Nanobody design against Synchytrium Pcc1

The target is transcription factor Pcc1 from Synchytrium.

Target sequence: MTSNASLPYKAELHIPFPTSRQAHIARTVLQVDKDPRPSESNKELAVLDGNVLHVIYRANSLKLARAAVNGFMDHVILVIQTLESFDDEAAI

Starting nanobody, numbered sequentially along the chain: QVQLQESGGGLVQAGGSLRLSCAASGGPNFIAALAWFRQAPGKAREFAAGIIVRSGDTDYEDSVKGRFTISRDNAKNTMYLQMNSLKPEDTAVYYCAASLFYMEVNNEPIVKYQYWGKGTQVTVSS

Predicted structure:
Amino acid sequence: MTSNASLPYKAELHIPFPTSRQAHIARTVLQVDKDPRPSESNKELAVLDGNVLHVIYRANSLKLARAAVNGFMDHVILVIQTLESFDDEAAI
Amino acid sequence: QVQLQESGGGLVQAGGSLRLSCAASGGPNFIAALAWFRQAPGKAREFAAGIIVRSGDTDYEDSVKGRFTISRDNAKNTMYLQMNSLKPEDTAVYYCAASLFYMEVNNEPIVKYQYWGKGTQVTVSS
């Protein structure tokens, strides 16, 4: 675990889902990406109250924090759109 | 999937007012942020006004501050842009945009919009 002092720049995403089930599926899918340079950045994912996926990136530079979040954002969009297409039958 | 439909555009004299509406429908997903963008002839599309759904925080491009007001209905199905003291430079196609998530980098908000309306024309004559 890397302390905040060694990775001082933080980026946060709050991603609401219609159900807790979708939030947990999204967390599982998005968590498989490994940090390529863990001494320079990491991410933490958790599902919080109200079916919100909370993502925290920490990095040793602002440039890296922005780059990591921008790349992750494209994956989040894909996951959300996929869940809209395939999971509506299970929602009953 | 979220669908956005603008209305309320038209022709108005300089100094006049218009109120744009953006109706959201279709998607099961929570909307985290909403905005109005505009594109004047021959120019890039630019941010005009935005609102973060969770906090209610608003933001405005400098050229429209004090003249434009973004708001949202309590039923949360419709966003509005009240445009007062209109100038010929406000002539543009106005687009409603929505984002599924909201982010901050080092406490600075960043929003990327995934859903866009077709736009509504606003023409301000002198």
């Amino acid at each position: 675990m890397t302390s905040n002092a060694s990775l001082p720049y933080k980026a946060e995403l709050h991603i609401p889902f219609p159900t807790s089930r979708q939030a947990h599926i999204a967390r599982t899918v998005l968590q498989v990406d490994k940090d390529p340079r863990p001494s320079e950045s990491n991410k933490e994912l958790a599902v919080l109250d109200g079916n919100v996926l909370h993502v925290i990136y920490r990095a040793n530079s602002l440039k890296l924090a922005r780059a990591a979040v921008n790349g992750f954002m494209d994956h989040v969009i894909l996951v959300i759109q996929t869940l809209e297409s395939f999971d509506d039958e299970a929602a009953i | 999937q979220v669908q956005l439909q603008e209305s309320g555009g038209g022709l108005v004299q300089a100094g006049g007012s218009l109120r744009l509406s953006c109706a959201a429908s279709g998607g099961p997903n929570f909307i985290a942020a909403l905005a109005w963008f505009r594109q004047a002839p021959g120019k890039a599309r630019e941010f005009a006004a935005g609102i973060i759904v969770r906090s209610g925080d608003t933001d405005y491009e400098d050229s429209v501050k004090g003249r434009f007001t973004i708001s949202r209905d309590n039923a949360k199905n419709t966003m509005y842009l009240q445009m007062n003291s209109l100038k010929p430079e406000d002539t543009a196609v106005y687009y409603c945009a929505a984002s599924l998530f909201y982010m901050e980098v080092n406490n600075e908000p960043i929003v990327k919009y995934q859903y866009w309306g077709k736009g509504t024309q606003v023409t301000v004559s002198s």

All structures and outcomes here are computed predictions, untested by experiment.

Round 1. A colleague thinks the L100K variant binds more poorly than the starting design, our first reference. Is that so? Prediction: no, binding is comparable. Leu100, in the binder's CDR3 loop, rests against Ile80 on a target helix. Lysine keeps that contact and adds a salt bridge to target Glu84, which binder Tyr115 also hydrogen-bonds. However, binder Tyr102 loses its backbone hydrogen bond to target His14, and binder Val105 leaves target Arg66. Gains and losses may cancel, and the reference stays.

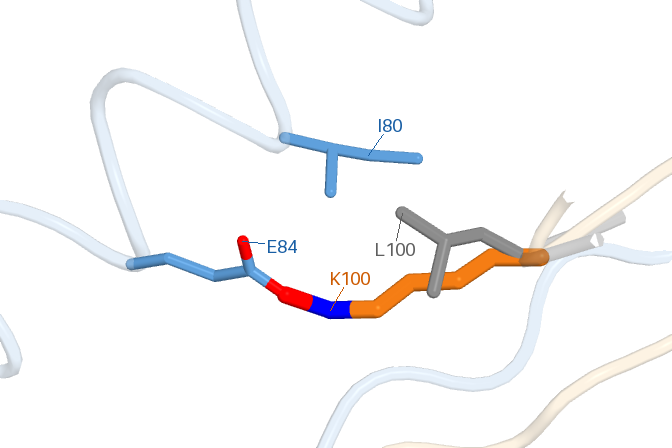
L100K beside target Ile80 and Glu84, with the old side chain gray, the new one orange and target residues blue. In every panel, a dashed line is a polar contact in that particular model; the text counts only contacts that most of the models share.

Round 2. What happens to affinity when Y115G is introduced into the binder? Prediction: affinity holds steady. Tyr115 in CDR3 only grazes target Glu84, and glycine makes no lasting contact. Binder Pro28 gains a contact with target Ile80, while the Asn29 hydrogen bond to target Glu84 and the Met103 contact with target Val69 disappear. The ring seems to contribute little, and the reference is unchanged.

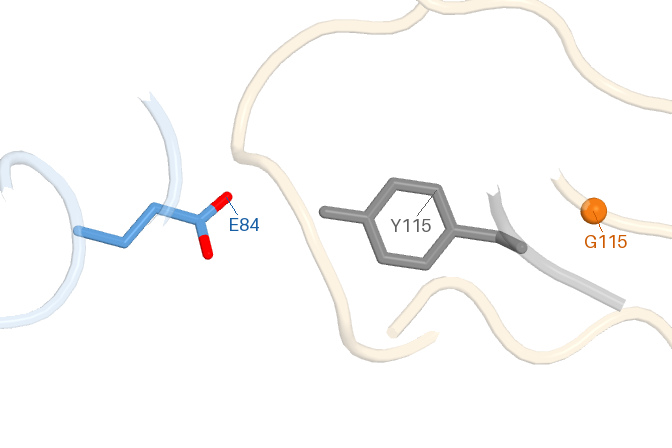
Y115G shown with target Glu84.

Round 3. Is it true that Y102G would leave binding unaffected? Prediction: yes, essentially unaffected. Tyr102 in CDR3 forms a backbone-to-backbone hydrogen bond with His14, on a target strand. Such a bond needs no side chain, and glycine preserves it, which probably explains the tolerance. Binder Asn29 again loses its hydrogen bond to target Glu84. The swap is not kept.

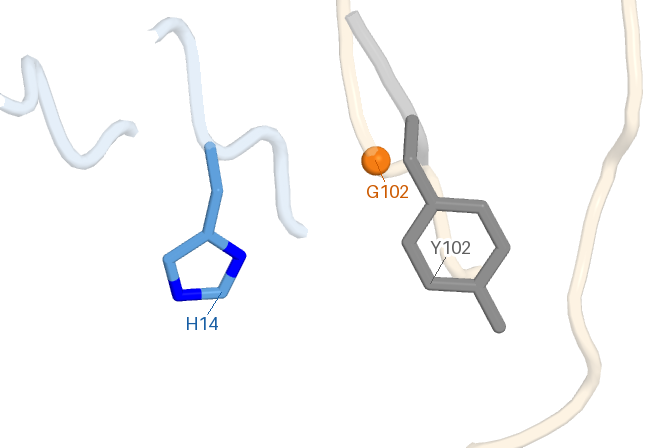
Y102G shown with target His14.

Round 4. What consequence would you predict of N29P for target engagement? Prediction: probably no change. Asn29 in CDR1 lies against target Glu84 and hydrogen-bonds to it. Proline has no hydrogen-bond donor and merely brushes target Pro18 and Glu84. The bond thus looks dispensable, perhaps because water can satisfy these polar groups equally well. The reference stands.

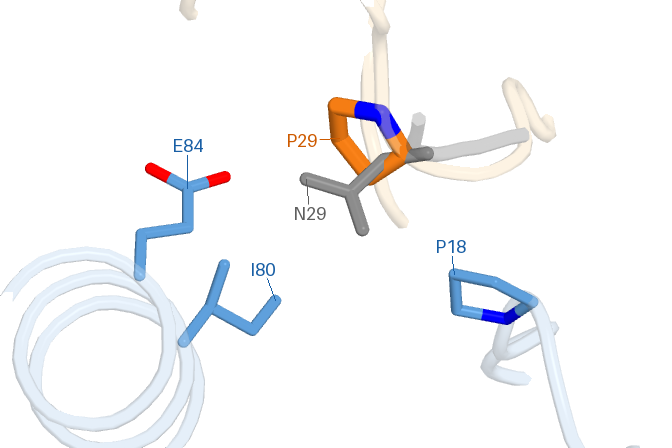
N29P shown with target Pro18, Ile80 and Glu84.

Round 5. Is a colleague correct that Y115H weakens binding relative to the reference? Prediction: no, the two bind comparably. Histidine's smaller ring loses the faint contact that Tyr115 has with target Glu84. In CDR1, binder Asn29 gives up its hydrogen bond to Glu84 and Phe30 slips off target Pro16, apparently at little cost. We keep the reference.

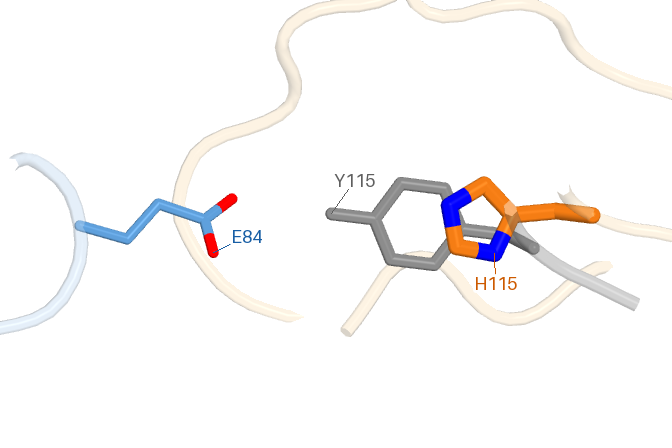
Y115H shown with target Glu84.

Round 6. How does affinity respond to N29G? Prediction: it stays about level. Glycine removes both the packing and the hydrogen bond of Asn29 against target Glu84, while neighbouring binder Pro28 settles against target Ile80. With proline and glycine both tolerated, position 29 seems to need no particular side chain. The swap is set aside.

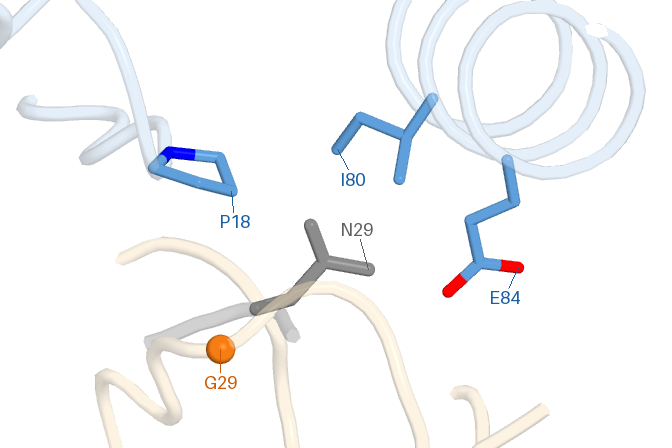
N29G shown with target Pro18, Ile80 and Glu84.

Round 7. Would R54P leave binding as it is? Prediction: yes, essentially. Arg54 in CDR2 makes only glancing contact with target His14, and proline has no steady partner on the target. Binder Asn29 picks up a contact with target Pro18. The arginine's charge appears to do little in this design, and the reference remains.

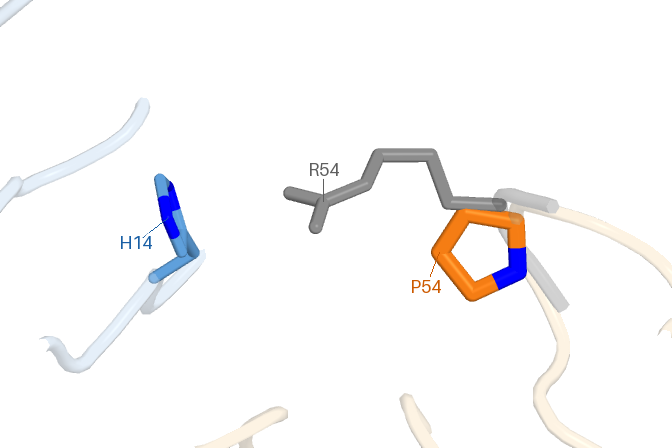
R54P shown with target His14.

Round 8. What does M103G do to target engagement? Prediction: engagement is probably stronger. Met103 in CDR3 packs against a hydrophobic patch formed by Leu13 on the target strand and Val69 and Met73 on the helix. Glycine only skims target Glu12 and Leu13, but binder Ile110 now reaches Met73. Removing a hydrophobic side chain usually carries a cost, so one inference is that the freed space, or glycine's flexibility, lets the loop seat better. M103G becomes the reference.

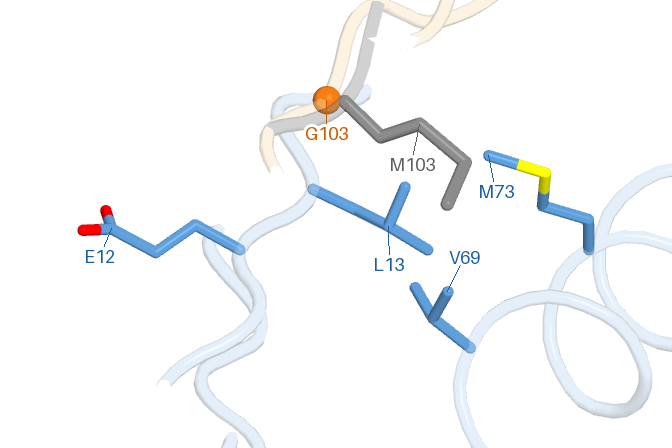
M103G shown with target Glu12, Leu13, Val69 and Met73.

Round 9. A colleague expects G103R to bind more poorly than the reference. Do you agree? Prediction: yes, far more poorly. Gly103 sits lightly against target Glu12 and Leu13. With arginine, the complex has no reliable modelled arrangement, so there are no new contacts to interpret. A long, charged side chain plausibly fits badly against the hydrophobic patch that methionine occupied. Gly103 stays.

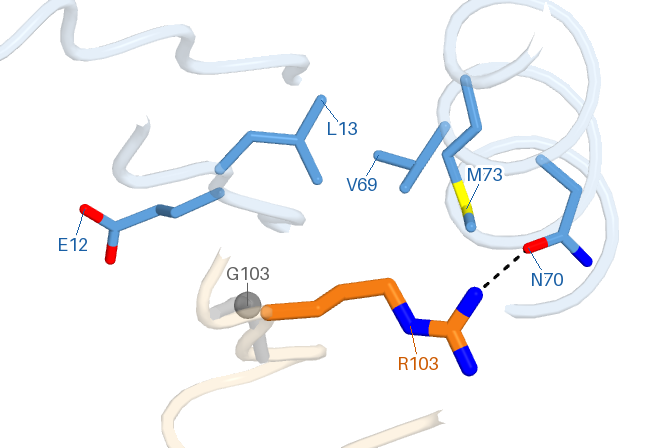
G103R shown with target Glu12, Leu13, Val69, Asn70 and Met73.

Round 10. What happens to affinity when the binder carries I31Y? Prediction: affinity holds steady. Ile31 in CDR1 is only just in touch with target Pro16, and the same is true of tyrosine. Binder Arg54 gains a contact with target Val52. The larger ring seems to find no extra surface to cover, and it is not carried forward.

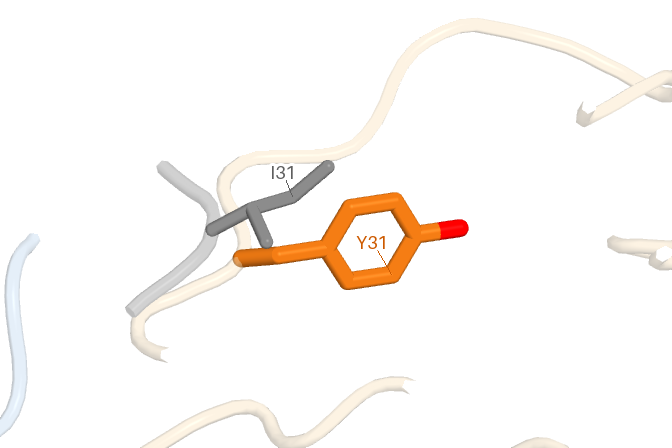
I31Y, with no target residue close enough to be drawn.

Round 11. Is it true that F101A would make no difference to binding? Prediction: yes, essentially none. Phe101 in CDR3 nestles among target Ile15, Met73, Val76 and Ile77, a natural setting for an aromatic ring. Alanine only brushes target His14, Ile15 and Met73, and binder Ile110 also loses Met73. The contacts do not explain why so much packing can go, a reminder that a well-surrounded residue need not be essential. The reference keeps Phe101.

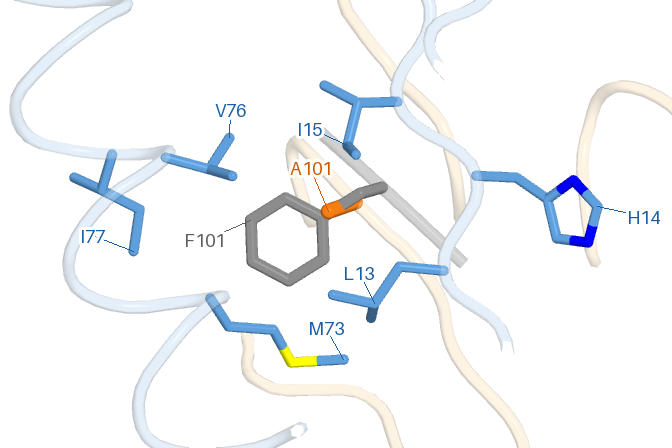
F101A shown with target Leu13, His14, Ile15, Met73, Val76 and Ile77.

Round 12. What would you expect of Y115T for target engagement? Prediction: probably no change. Threonine loses the marginal contact of Tyr115 with target Glu84. Binder Phe30 trades target Pro16 for Glu84, and binder Arg54 forms a salt bridge with target Asp49, without a clear net benefit. Glycine, histidine and threonine all fare like tyrosine, suggesting that position 115 is peripheral. The reference is retained.

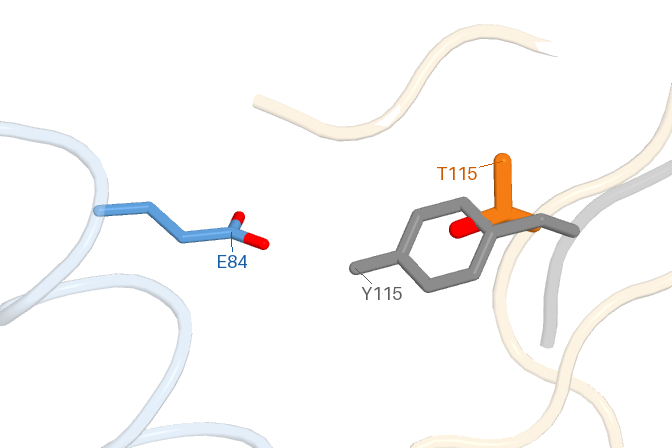
Y115T shown with target Glu84.

Round 13. Does G103Y bind more poorly than the reference, as a colleague suspects? Prediction: yes, by a wide margin. Putting tyrosine in place of the glycine beside target Glu12 and Leu13 leaves the model without a trustworthy placement of the binder. Tyrosine is uncharged, so charge alone cannot account for both this result and arginine's. The site appears cramped: flexible methionine fits, glycine does better, and the bulkier residues disrupt it. Gly103 remains.

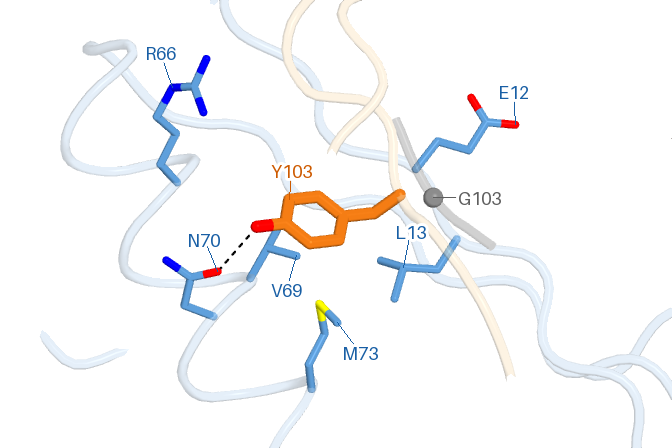
G103Y shown with target Glu12, Leu13, Arg66, Val69, Asn70 and Met73.

Round 14. How does affinity change with N106G? Prediction: it hardly moves. Asn106 in CDR3 pairs its backbone with that of target Lys10. Glycine keeps this hydrogen bond, and binder Val105 gains a contact with target Ala11. As at position 102, the main chain seems to do the work along the target strand. The swap is not adopted.

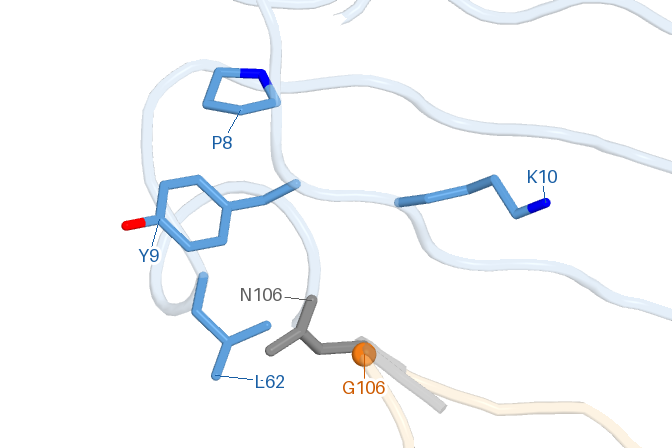
N106G shown with target Pro8, Tyr9, Lys10 and Leu62.

Round 15. Is it true that K112D would leave binding unaffected? Prediction: no, binding would rise. Lys112 in CDR3 lies against target Met73, whereas the shorter, negative aspartate just grazes target Asn70. Binder Leu100 gains target Ile77, Asn106 gains target Tyr9, and Phe30 moves from target Pro16 to Glu84, while Phe101 loses target Ile15 and Val76. No salt bridge appears to explain the gain. Shortening the side chain or reversing its charge may let the loop resettle, but this swap cannot separate the two. K112D joins M103G in the reference.

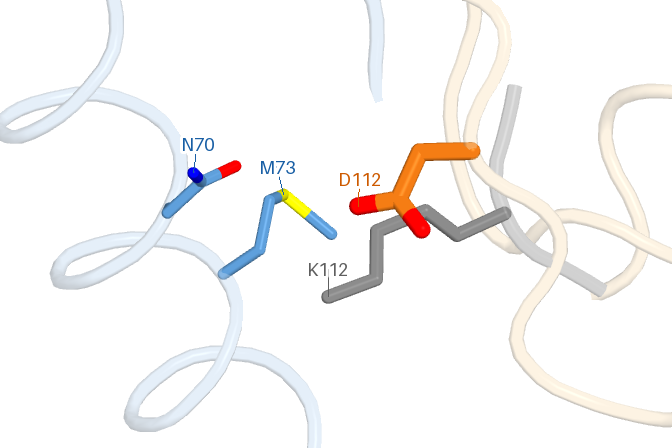
K112D shown with target Asn70 and Met73.

Round 16. What follows from L100Y for target engagement? Prediction: probably stronger engagement. Leu100 lies against target Ile77 and Ile80. Tyrosine keeps both contacts and adds a hydrogen bond to target Glu84. Binder Phe101 regains target Ile15, Asn106 reaches target Leu62 and Ile110 meets target Leu13, while Asn29 leaves target Pro18. A ring with a polar tip plausibly suits this hydrophobic helix face with its acidic edge. Lysine also reached Glu84, in the starting design, without a gain, so a polar link alone may not suffice. L100Y is kept.

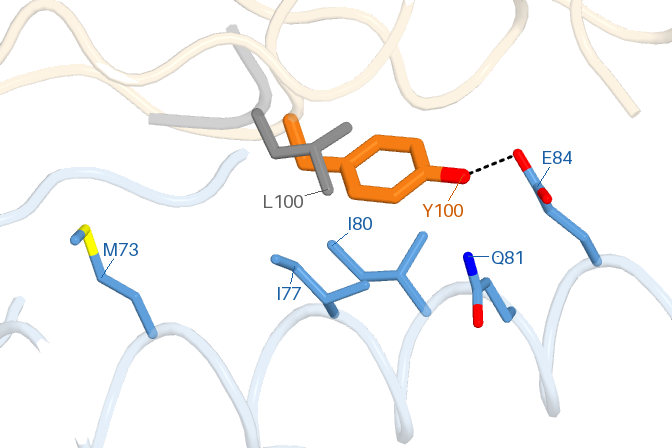
L100Y shown with target Met73, Ile77, Ile80, Gln81 and Glu84.

The best design overall is L100Y/M103G/K112D. It is predicted to bind far better than the start, and its interface is modelled with confidence.

Final sequence: QVQLQESGGGLVQAGGSLRLSCAASGGPNFIAALAWFRQAPGKAREFAAGIIVRSGDTDYEDSVKGRFTISRDNAKNTMYLQMNSLKPEDTAVYYCAASYFYGEVNNEPIVDYQYWGKGTQVTVSS

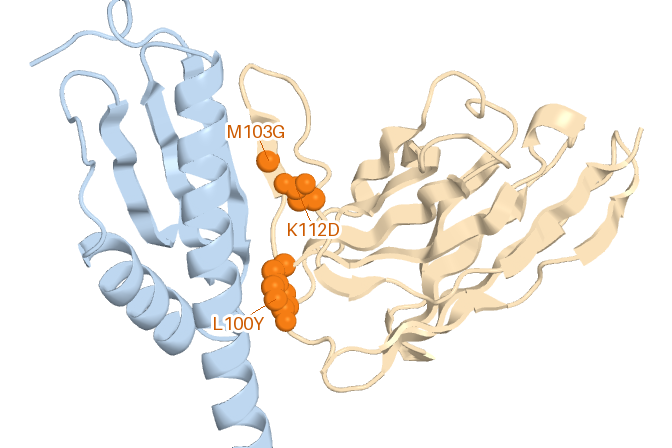
The whole final complex, with the target pale blue, the binder pale orange and side chains that differ from the start as orange spheres.

What does this target want from a binder? The predictions favor a CDR3 that runs along the target strand, with the backbones of binder Tyr102, Glu104 and Asn106 hydrogen-bonded to target His14, Glu12 and Lys10. Glycine is tolerated at 102 or 106, so backbone placement seems to matter more there than side-chain identity.

They also favor hydrophobic cover for the strand and neighbouring helix. In the final model, binder Tyr100 covers target Ile77 and Ile80 while bonding to Glu84, Phe101 meets Ile15 and Met73, and Ile110 meets Leu13. Binder Phe30 spreads over target Phe17, Pro18, Gln22, Ile80, Leu83 and Glu84, and Arg54 bonds to the target backbone at Phe17 and Gly50. Positions 30 and 110 are never swapped, and earlier designs tolerate losing Phe101 or Arg54, so the need for these side chains is unproven.

The clearest predicted preferences are tyrosine at binder position 100, glycine at 103 and aspartate over lysine at 112, where it ends up against target Met73. The swaps tried at 29, 31 and 115 offer little. Above all, the predictions argue against bulky side chains such as arginine or tyrosine at position 103.